# Mutating an antibody against the HECTD1 MIB/HERC2 domain

The target is the MIB/HERC2 domain of the human E3 ubiquitin-protein ligase HECTD1: VRSQVLKYMVPGARVIRGLDWKWRDQDGSPQGEGTVTGELHNGWIDVTWDAGGSNSYRMGAEGKFDLKLAPGY

Starting Fv, with heavy (H:) and light (L:) chains each numbered sequentially: VH: QVQLVQSGAEVKKPGSSVKVSCKASGGTFSYQPVSWVRQAPGQGLEYLGWIIPVNGRPKYNEKFKGRVTITADKSTSTAYMELSSLRSEDTAVYYCARDGFSSSESFGFAYWGQGTMVTVSS VL: DVVMTQSPLSLPVTLGQPASISCRSSQSLLNNNGYSNLYWFQQRPGQSPRRLIYKASDRDSGVPDRFSGSGSGTDFTLKISRVEAEDVGVYYCMQDMRGPYTFGQGTKLEIK

Structure prediction before any mutation:
Amino acid sequence: VRSQVLKYMVPGARVIRGLDWKWRDQDGSPQGEGTVTGELHNGWIDVTWDAGGSNSYRMGAEGKFDLKLAPGY
Amino acid sequence: QVQLVQSGAEVKKPGSSVKVSCKASGGTFSYQPVSWVRQAPGQGLEYLGWIIPVNGRPKYNEKFKGRVTITADKSTSTAYMELSSLRSEDTAVYYCARDGFSSSESFGFAYWGQGTMVTVSS
Amino acid sequence: DVVMTQSPLSLPVTLGQPASISCRSSQSLLNNNGYSNLYWFQQRPGQSPRRLIYKASDRDSGVPDRFSGSGSGTDFTLKISRVEAEDVGVYYCMQDMRGPYTFGQGTKLEIK
């Protein structure tokens, strides 16, 4: 995934787990949507989940992409 | 700088509802969570829930499920918390709090409103 | 829910002496990026809470350097190297790793 896809990963963007997800149920049970709450930094981006809780996710770090844009975003 | 100004103190009877407002100025309103926290007299802090204004979808502490409603109005940069079916144990100062974007990253509860005293008595 | 346990709950301190407050979480607060989702707040008498520390150890702008946070995962400490009269108040730790967000019980710091 290239940086131009990442230009849509800005604060307010709606996200779901992506292909490289390894973070179990941090996104909720069942898995849910989150909102990007910070700018991409060193290949990491911050998300607050609708299910509650905040964490940081790889969007380029380690060559991995933990998130993708939510459907309809 | 970011400031949060809350509506004034309220005295309510049991069984009624209260709606507290939290007007934000400075910074961006739409993308940062607005959280609500209360503090009963002489007690600690208790989280009620939050909303990220851009998506309009609140999340609540399950303890208050069915009684709390959190909303945001982006056009006025104002968040609201409504608590229904009030009981005497809901007497507390209610705070709004908001994340900051200081220098590089978003982090929670950076800015706090002045608090709104809600007294529930017969 | 993540339980946050503070110790002590009451902390009388002589002016100019150090103070130390412990916070323990029932679950790890270690973020995927290696920092901890742990905050410290100060509430002076009659005032709203004020954030002092985020990421367990990062001091907010305008917070005096006599305040320091340390720890990772489940065990955290707030230290005041030399207590001043203005430090009187209640100190809370908080986590936002998992919902609902939860606070410690508070530690009341008083000058004796």

All structures and outcomes here are computed predictions, and none is confirmed by experiment.

## Trial 1: N to Y at position L:37

Q: In CDR-L1, L:N37 hydrogen-bonds to the backbone of target S54. How does tyrosine compare?

A: It is expected to reduce affinity sharply, so the starting design remains the reference. No reliable pose emerges. In this background, a bulky ring may substitute poorly for the short amide.

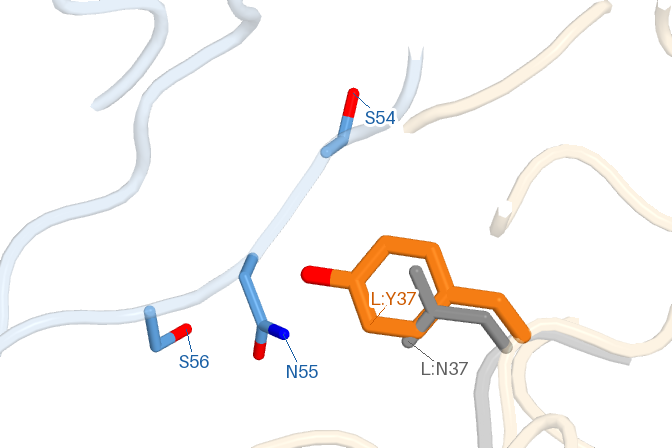
N to Y at position L:37, with the old side chain gray, the new one orange and target S54, N55 and S56 blue. Dashes in these pictures mark polar contacts in a single prediction; the text follows the consensus of the predictions, so the two can differ.

## Trial 2: S to Q at position H:106, N to H at L:32, R to K at L:98

Q: L:N32 hydrogen-bonds to target Q26, N55 and S56 and lies against W23 and W44. H:S106 and L:R98 make only glancing contact. What happens when all three change?

A: The calculation strongly disfavors the set and leaves the pose uncertain. Disrupting the L:N32 network is a plausible cause, though it is not isolated.

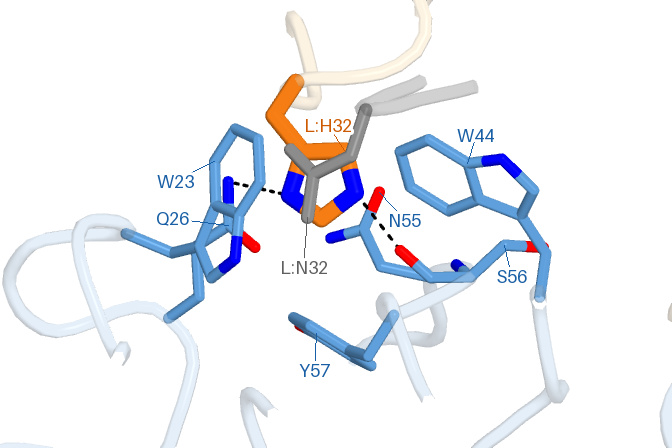
N to H at position L:32, among target W23, Q26, W44 and N55.

## Trial 3: N to Y at position L:31

Q: L:N31 only brushes target N55 and S56. What does an aromatic ring do here?

A: It is expected to reduce affinity greatly. No dependable contacts show why, but the asparagine may help shape CDR-L1.

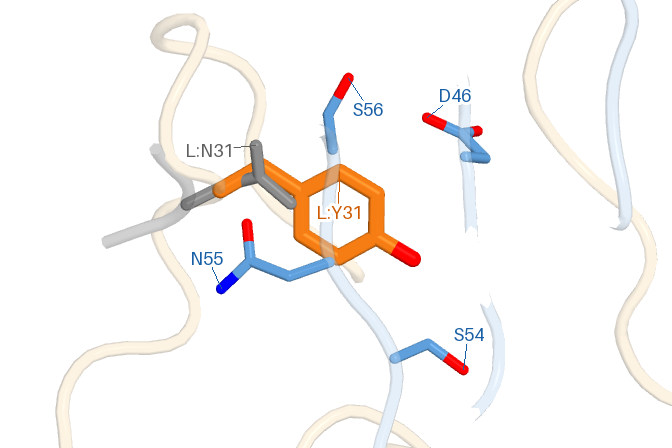
N to Y at position L:31, near target D46, S54, N55 and S56.

## Trial 4: S to E at position H:106

Q: In CDR-H3, H:S106 grazes target T37, G38 and D46. How does glutamate fare?

A: It is heavily disfavored by the calculation, with no trustworthy pose. A longer side chain may not fit, and target D46 could repel its charge.

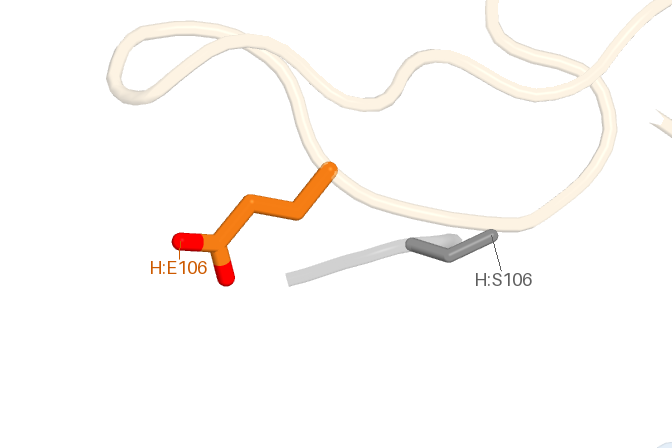
S to E at position H:106, with the old binder overlaid on the new pose and no target residue close enough to draw.

## Trial 5: F to W at position H:101, S to R at H:106, N to T at L:32

Q: H:F101 skims target P11 and T37, H:S106 sits near target D46, and L:N32 holds its hydrogen-bond network. What follows from replacing them?

A: The combination is expected to reduce affinity steeply. Its placement is unresolved; either added CDR-H3 bulk or the lost amide could be responsible.

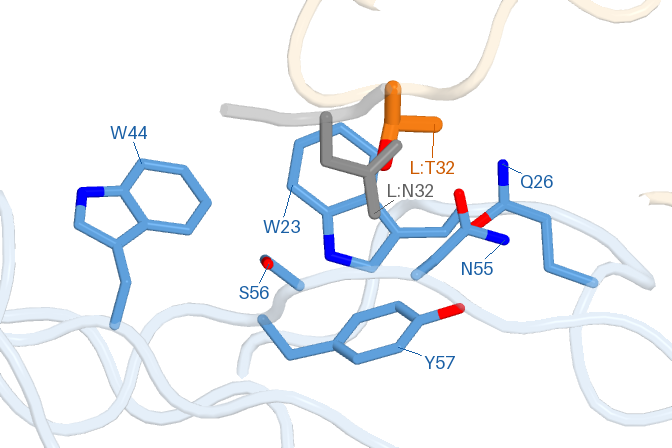
N to T at position L:32, beside target W23, Q26, W44 and N55.

## Trial 6: N to T at position L:31

Q: Can small, polar threonine stand in for L:N31 beside target N55 and S56?

A: The calculation disfavors it, though less than tyrosine, and the pose is doubtful. That both fall short suggests a need for asparagine's particular geometry.

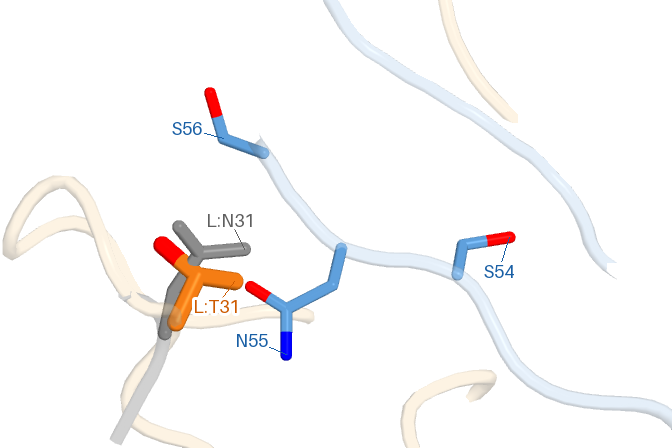
N to T at position L:31, near target S54, N55 and S56.

## Trial 7: N to S at position L:37

Q: L:N37 reaches the backbone of target S54. What does a shorter polar residue do?

A: Serine is expected to reduce affinity. It may be too short to keep that bond, although the pose is too uncertain to tell.

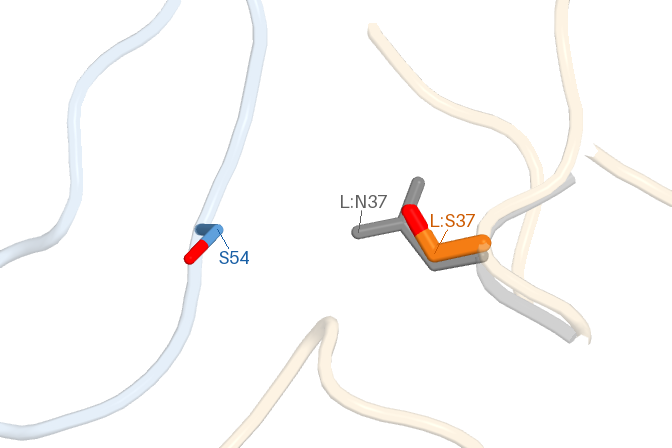
N to S at position L:37, beside target S54.

## Trial 8: Y to H at position H:31, N to R at L:33, N to Y at L:37

Q: H:Y31 rests against target P11 and G12, L:N33 hydrogen-bonds to target W44, and L:N37 bonds to target S54. How do these mutations fare together?

A: They are expected to enhance affinity, and all enter the reference. H:H31 keeps target P11, L:R33 lies against target W44 and hydrogen-bonds to H41's side chain and backbone, and L:Y37 meets target N55. Elsewhere, H:I52 shifts from target T35 to P11, H:N55 gains a bond to target G12, and L:D96 loses its backbone bond to target S54.

Arginine's reach may help, but no single mutation can take the credit. Tyrosine at L:37 is disfavored alone, so its effect appears to depend on context.

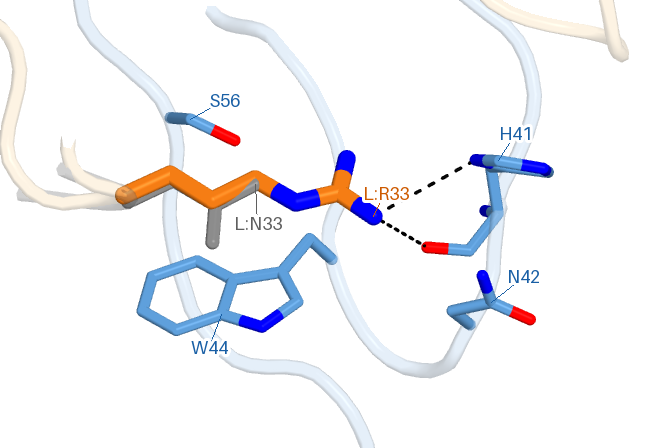
N to R at position L:33, with target H41, N42, W44 and S56.

## Trial 9: S to H at position H:103, N to Q at L:32, M to Q at L:97

Q: H:S103 has no stable contact, L:N32 retains its hydrogen bonds, and L:M97 pairs backbone to backbone with target S54. What results from changing them?

A: The calculation strongly disfavors this variant and cannot place it reliably. Glutamine's extra carbon might misalign the L:32 amide, though the other mutations may contribute.

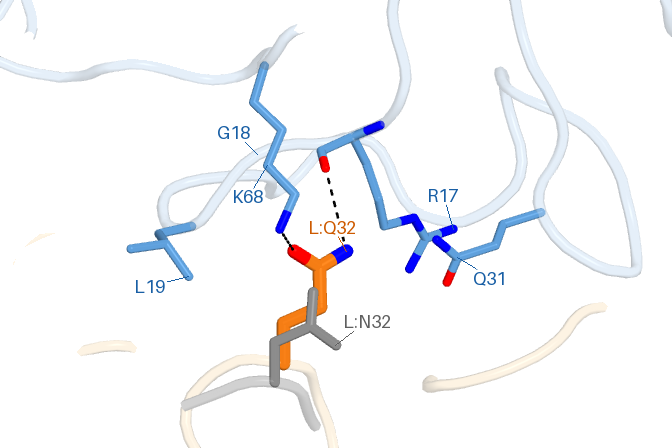
N to Q at position L:32, with the old binder overlaid on the new pose, near target R17, G18, L19, Q31 and K68.

## Trial 10: F to T at position H:101

Q: H:F101 now leans on target P11, G38 and E39. How much does its ring matter?

A: Predicted affinity is essentially unchanged, and the reference stays. Threonine makes no lasting contact, but H:W50 and H:I52 gain packing against target T37, perhaps compensating.

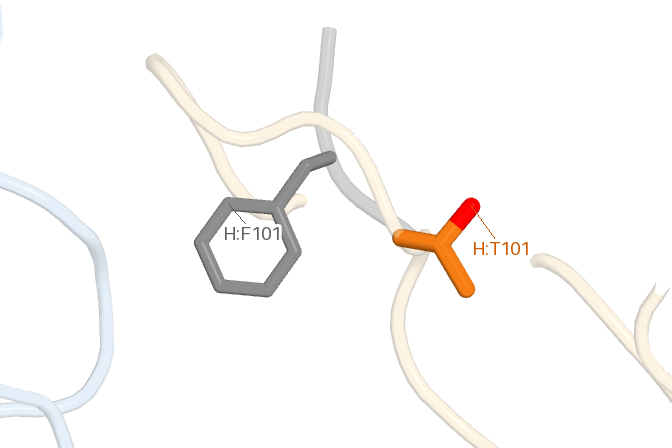
F to T at position H:101, with the old binder overlaid on the new pose and no target residue within drawing range.

## Trial 11: S to Q at position H:104

Q: H:S104 sits against target H41. What does glutamine bring?

A: The calculation is about neutral, so serine stays. H:Q104 forms a backbone bond with target E39 while L:R33 loses its bonds to target H41, possibly an even trade.

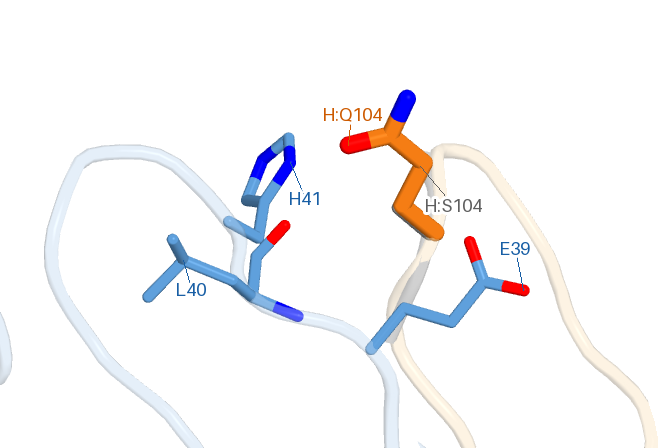
S to Q at position H:104, alongside target E39, L40 and H41.

## Trial 12: I to F at position H:52, R to D at L:33, G to S at L:99

Q: H:I52 contacts target P11, L:R33 engages target H41 and W44, and L:G99 pairs with the backbone of target G52. How does this set compare?

A: It is expected to reduce affinity markedly, and no credible pose results. Aspartate may lack the reach for target H41, while the larger residues may crowd their sites.

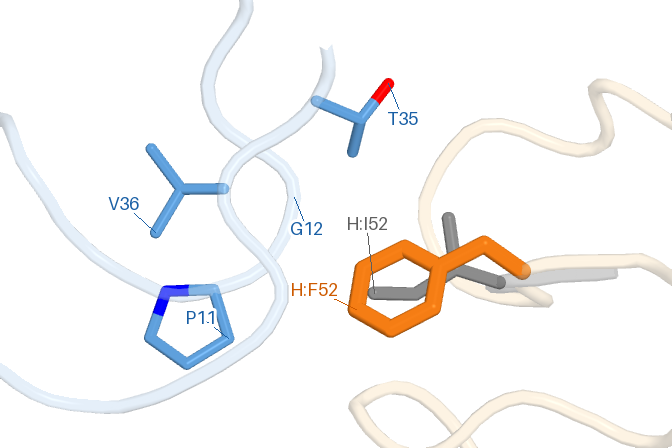
I to F at position H:52, near target P11, G12, T35 and V36.

## Trial 13: V to I at position H:54, E to Y at H:105, R to D at L:33

Q: H:V54 touches target G12, and H:E105 grazes target H41, the partner of L:R33. What do these replacements do?

A: They are strongly disfavored by the calculation, with contacts unresolved. The aspartate shared with trial 12 is a suspect, but an unproven one.

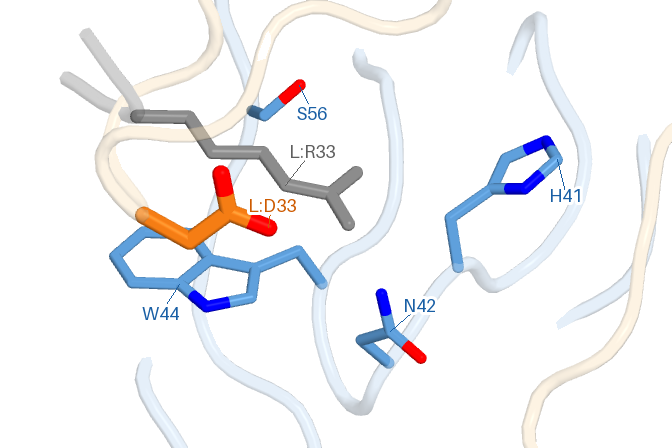
R to D at position L:33, with target H41, N42, W44 and S56.

## Trial 14: P to R at position H:33

Q: In CDR-H1, H:P33 has no consistent target contact. What does arginine change?

A: It is expected to enhance affinity and joins the reference. H:R33 only brushes target T37 and T48, but H:I52 gains packing against target G12 and T37, and H:N55 against G12. H:K59 loses its packing with target D50. The benefit may be indirect, through better seating of CDR-H2.

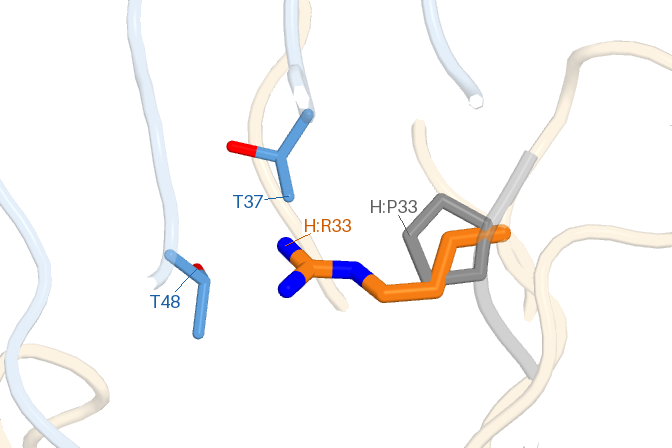
P to R at position H:33, near target T37 and T48.

## Trial 15: I to S at position H:52, N to L at L:32, G to L at L:99

Q: H:I52 covers target P11, G12 and T37, L:N32 bonds to target Q26, N55 and S56, and L:G99 pairs with target G52. What is the effect here?

A: A large reduction in affinity is expected, with no settled pose. Leucine's side chain cannot hydrogen-bond and serine offers little nonpolar surface, so several losses may combine.

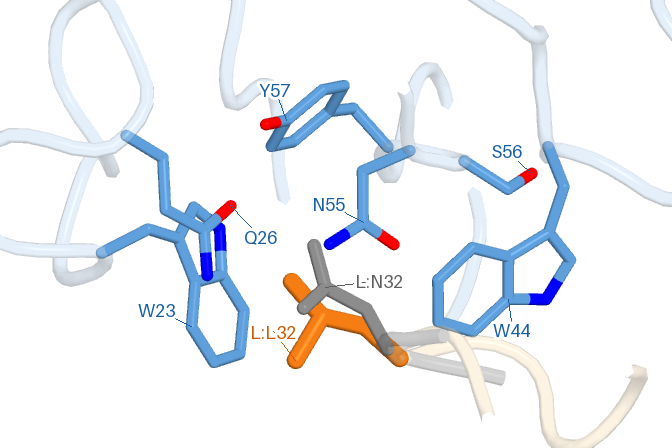
N to L at position L:32, among target W23, Q26, N55 and S56.

## Trial 16: I to T at position H:52, N to T at L:32, R to T at L:98

Q: H:I52 and L:N32 hold those same contacts, while L:R98 skims target G52. How does threonine serve at each?

A: The calculation disfavors it by a wide margin. The pose is unreliable, but losing the L:32 amide is again a possible cause.

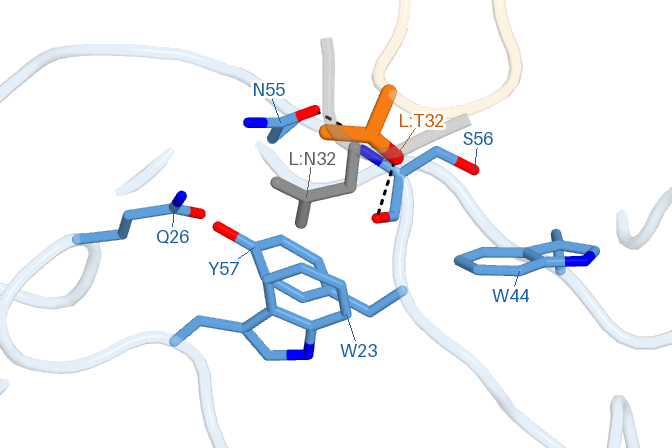
N to T at position L:32, beside target W23, Q26, N55 and S56.

## Trial 17: D to S at position H:99

Q: In CDR-H3, H:D99 lightly touches target T37. What follows from removing its charge?

A: Serine is slightly favored by the calculation and is kept. It makes no persistent contact, but L:Y37 gains hydrogen bonds to target D46 and the N55 backbone. Less negative charge may ease the approach of D46.

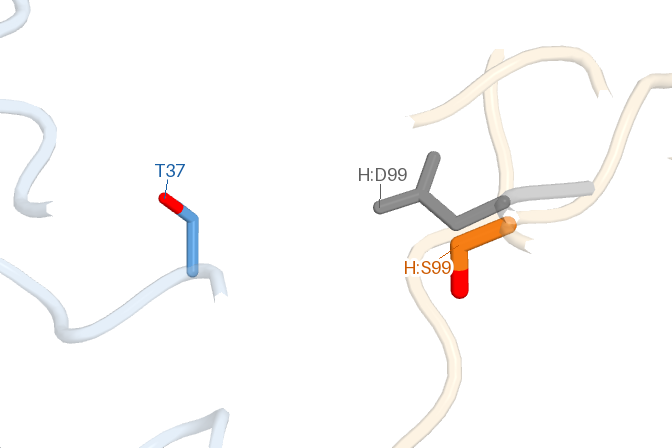
D to S at position H:99, near target T37.

## The final design

The best design carries H:H31, H:R33, H:S99, L:R33 and L:Y37, and the calculation favors it far above the start: VH: QVQLVQSGAEVKKPGSSVKVSCKASGGTFSHQRVSWVRQAPGQGLEYLGWIIPVNGRPKYNEKFKGRVTITADKSTSTAYMELSSLRSEDTAVYYCARSGFSSSESFGFAYWGQGTMVTVSS VL: DVVMTQSPLSLPVTLGQPASISCRSSQSLLNNRGYSYLYWFQQRPGQSPRRLIYKASDRDSGVPDRFSGSGSGTDFTLKISRVEAEDVGVYYCMQDMRGPYTFGQGTKLEIK

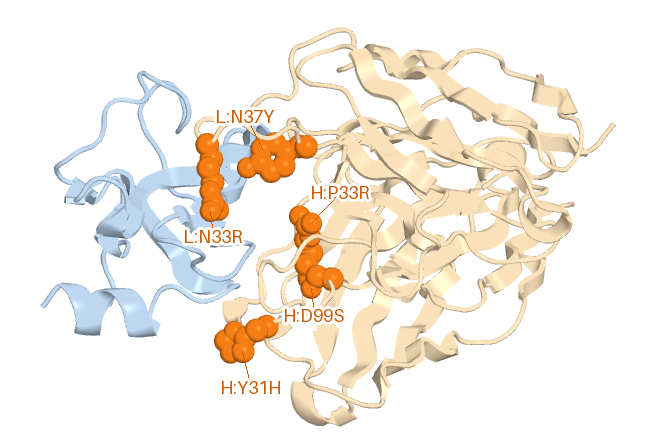
The final complex, with the target pale blue, the binder pale orange and side chains that differ from the start as orange spheres.

## What this target wants from a binder

On the light chain, the predictions favor precise polar contacts. L:N32 bonds to target Q26, N55 and S56, and every set replacing it is strongly disfavored, although it never changes alone. In combination, they also favor long L:R33 at target H41 and W44 and the hydroxyl-bearing ring of L:Y37, which joins L:Y35 at target D46. L:M97 and L:G99 pair through their backbones with target S54 and G52.

On the heavy chain, they favor nonpolar packing by H:I52 at target P11, G12 and T37 and by H:W50 at target T48. H:H31, H:N55 and H:K59 add hydrogen bonds to the target backbone. Arginine at H:33 and, slightly, serine at H:99 appear to help indirectly.

The predictions argue against tyrosine or threonine at L:31, glutamate at H:106, and serine or tyrosine alone at L:37 in the starting background. Aspartate at L:33 and replacements at H:52 or L:99 are also suspect, though seen only in combinations. Light contact does not make a position safe to change.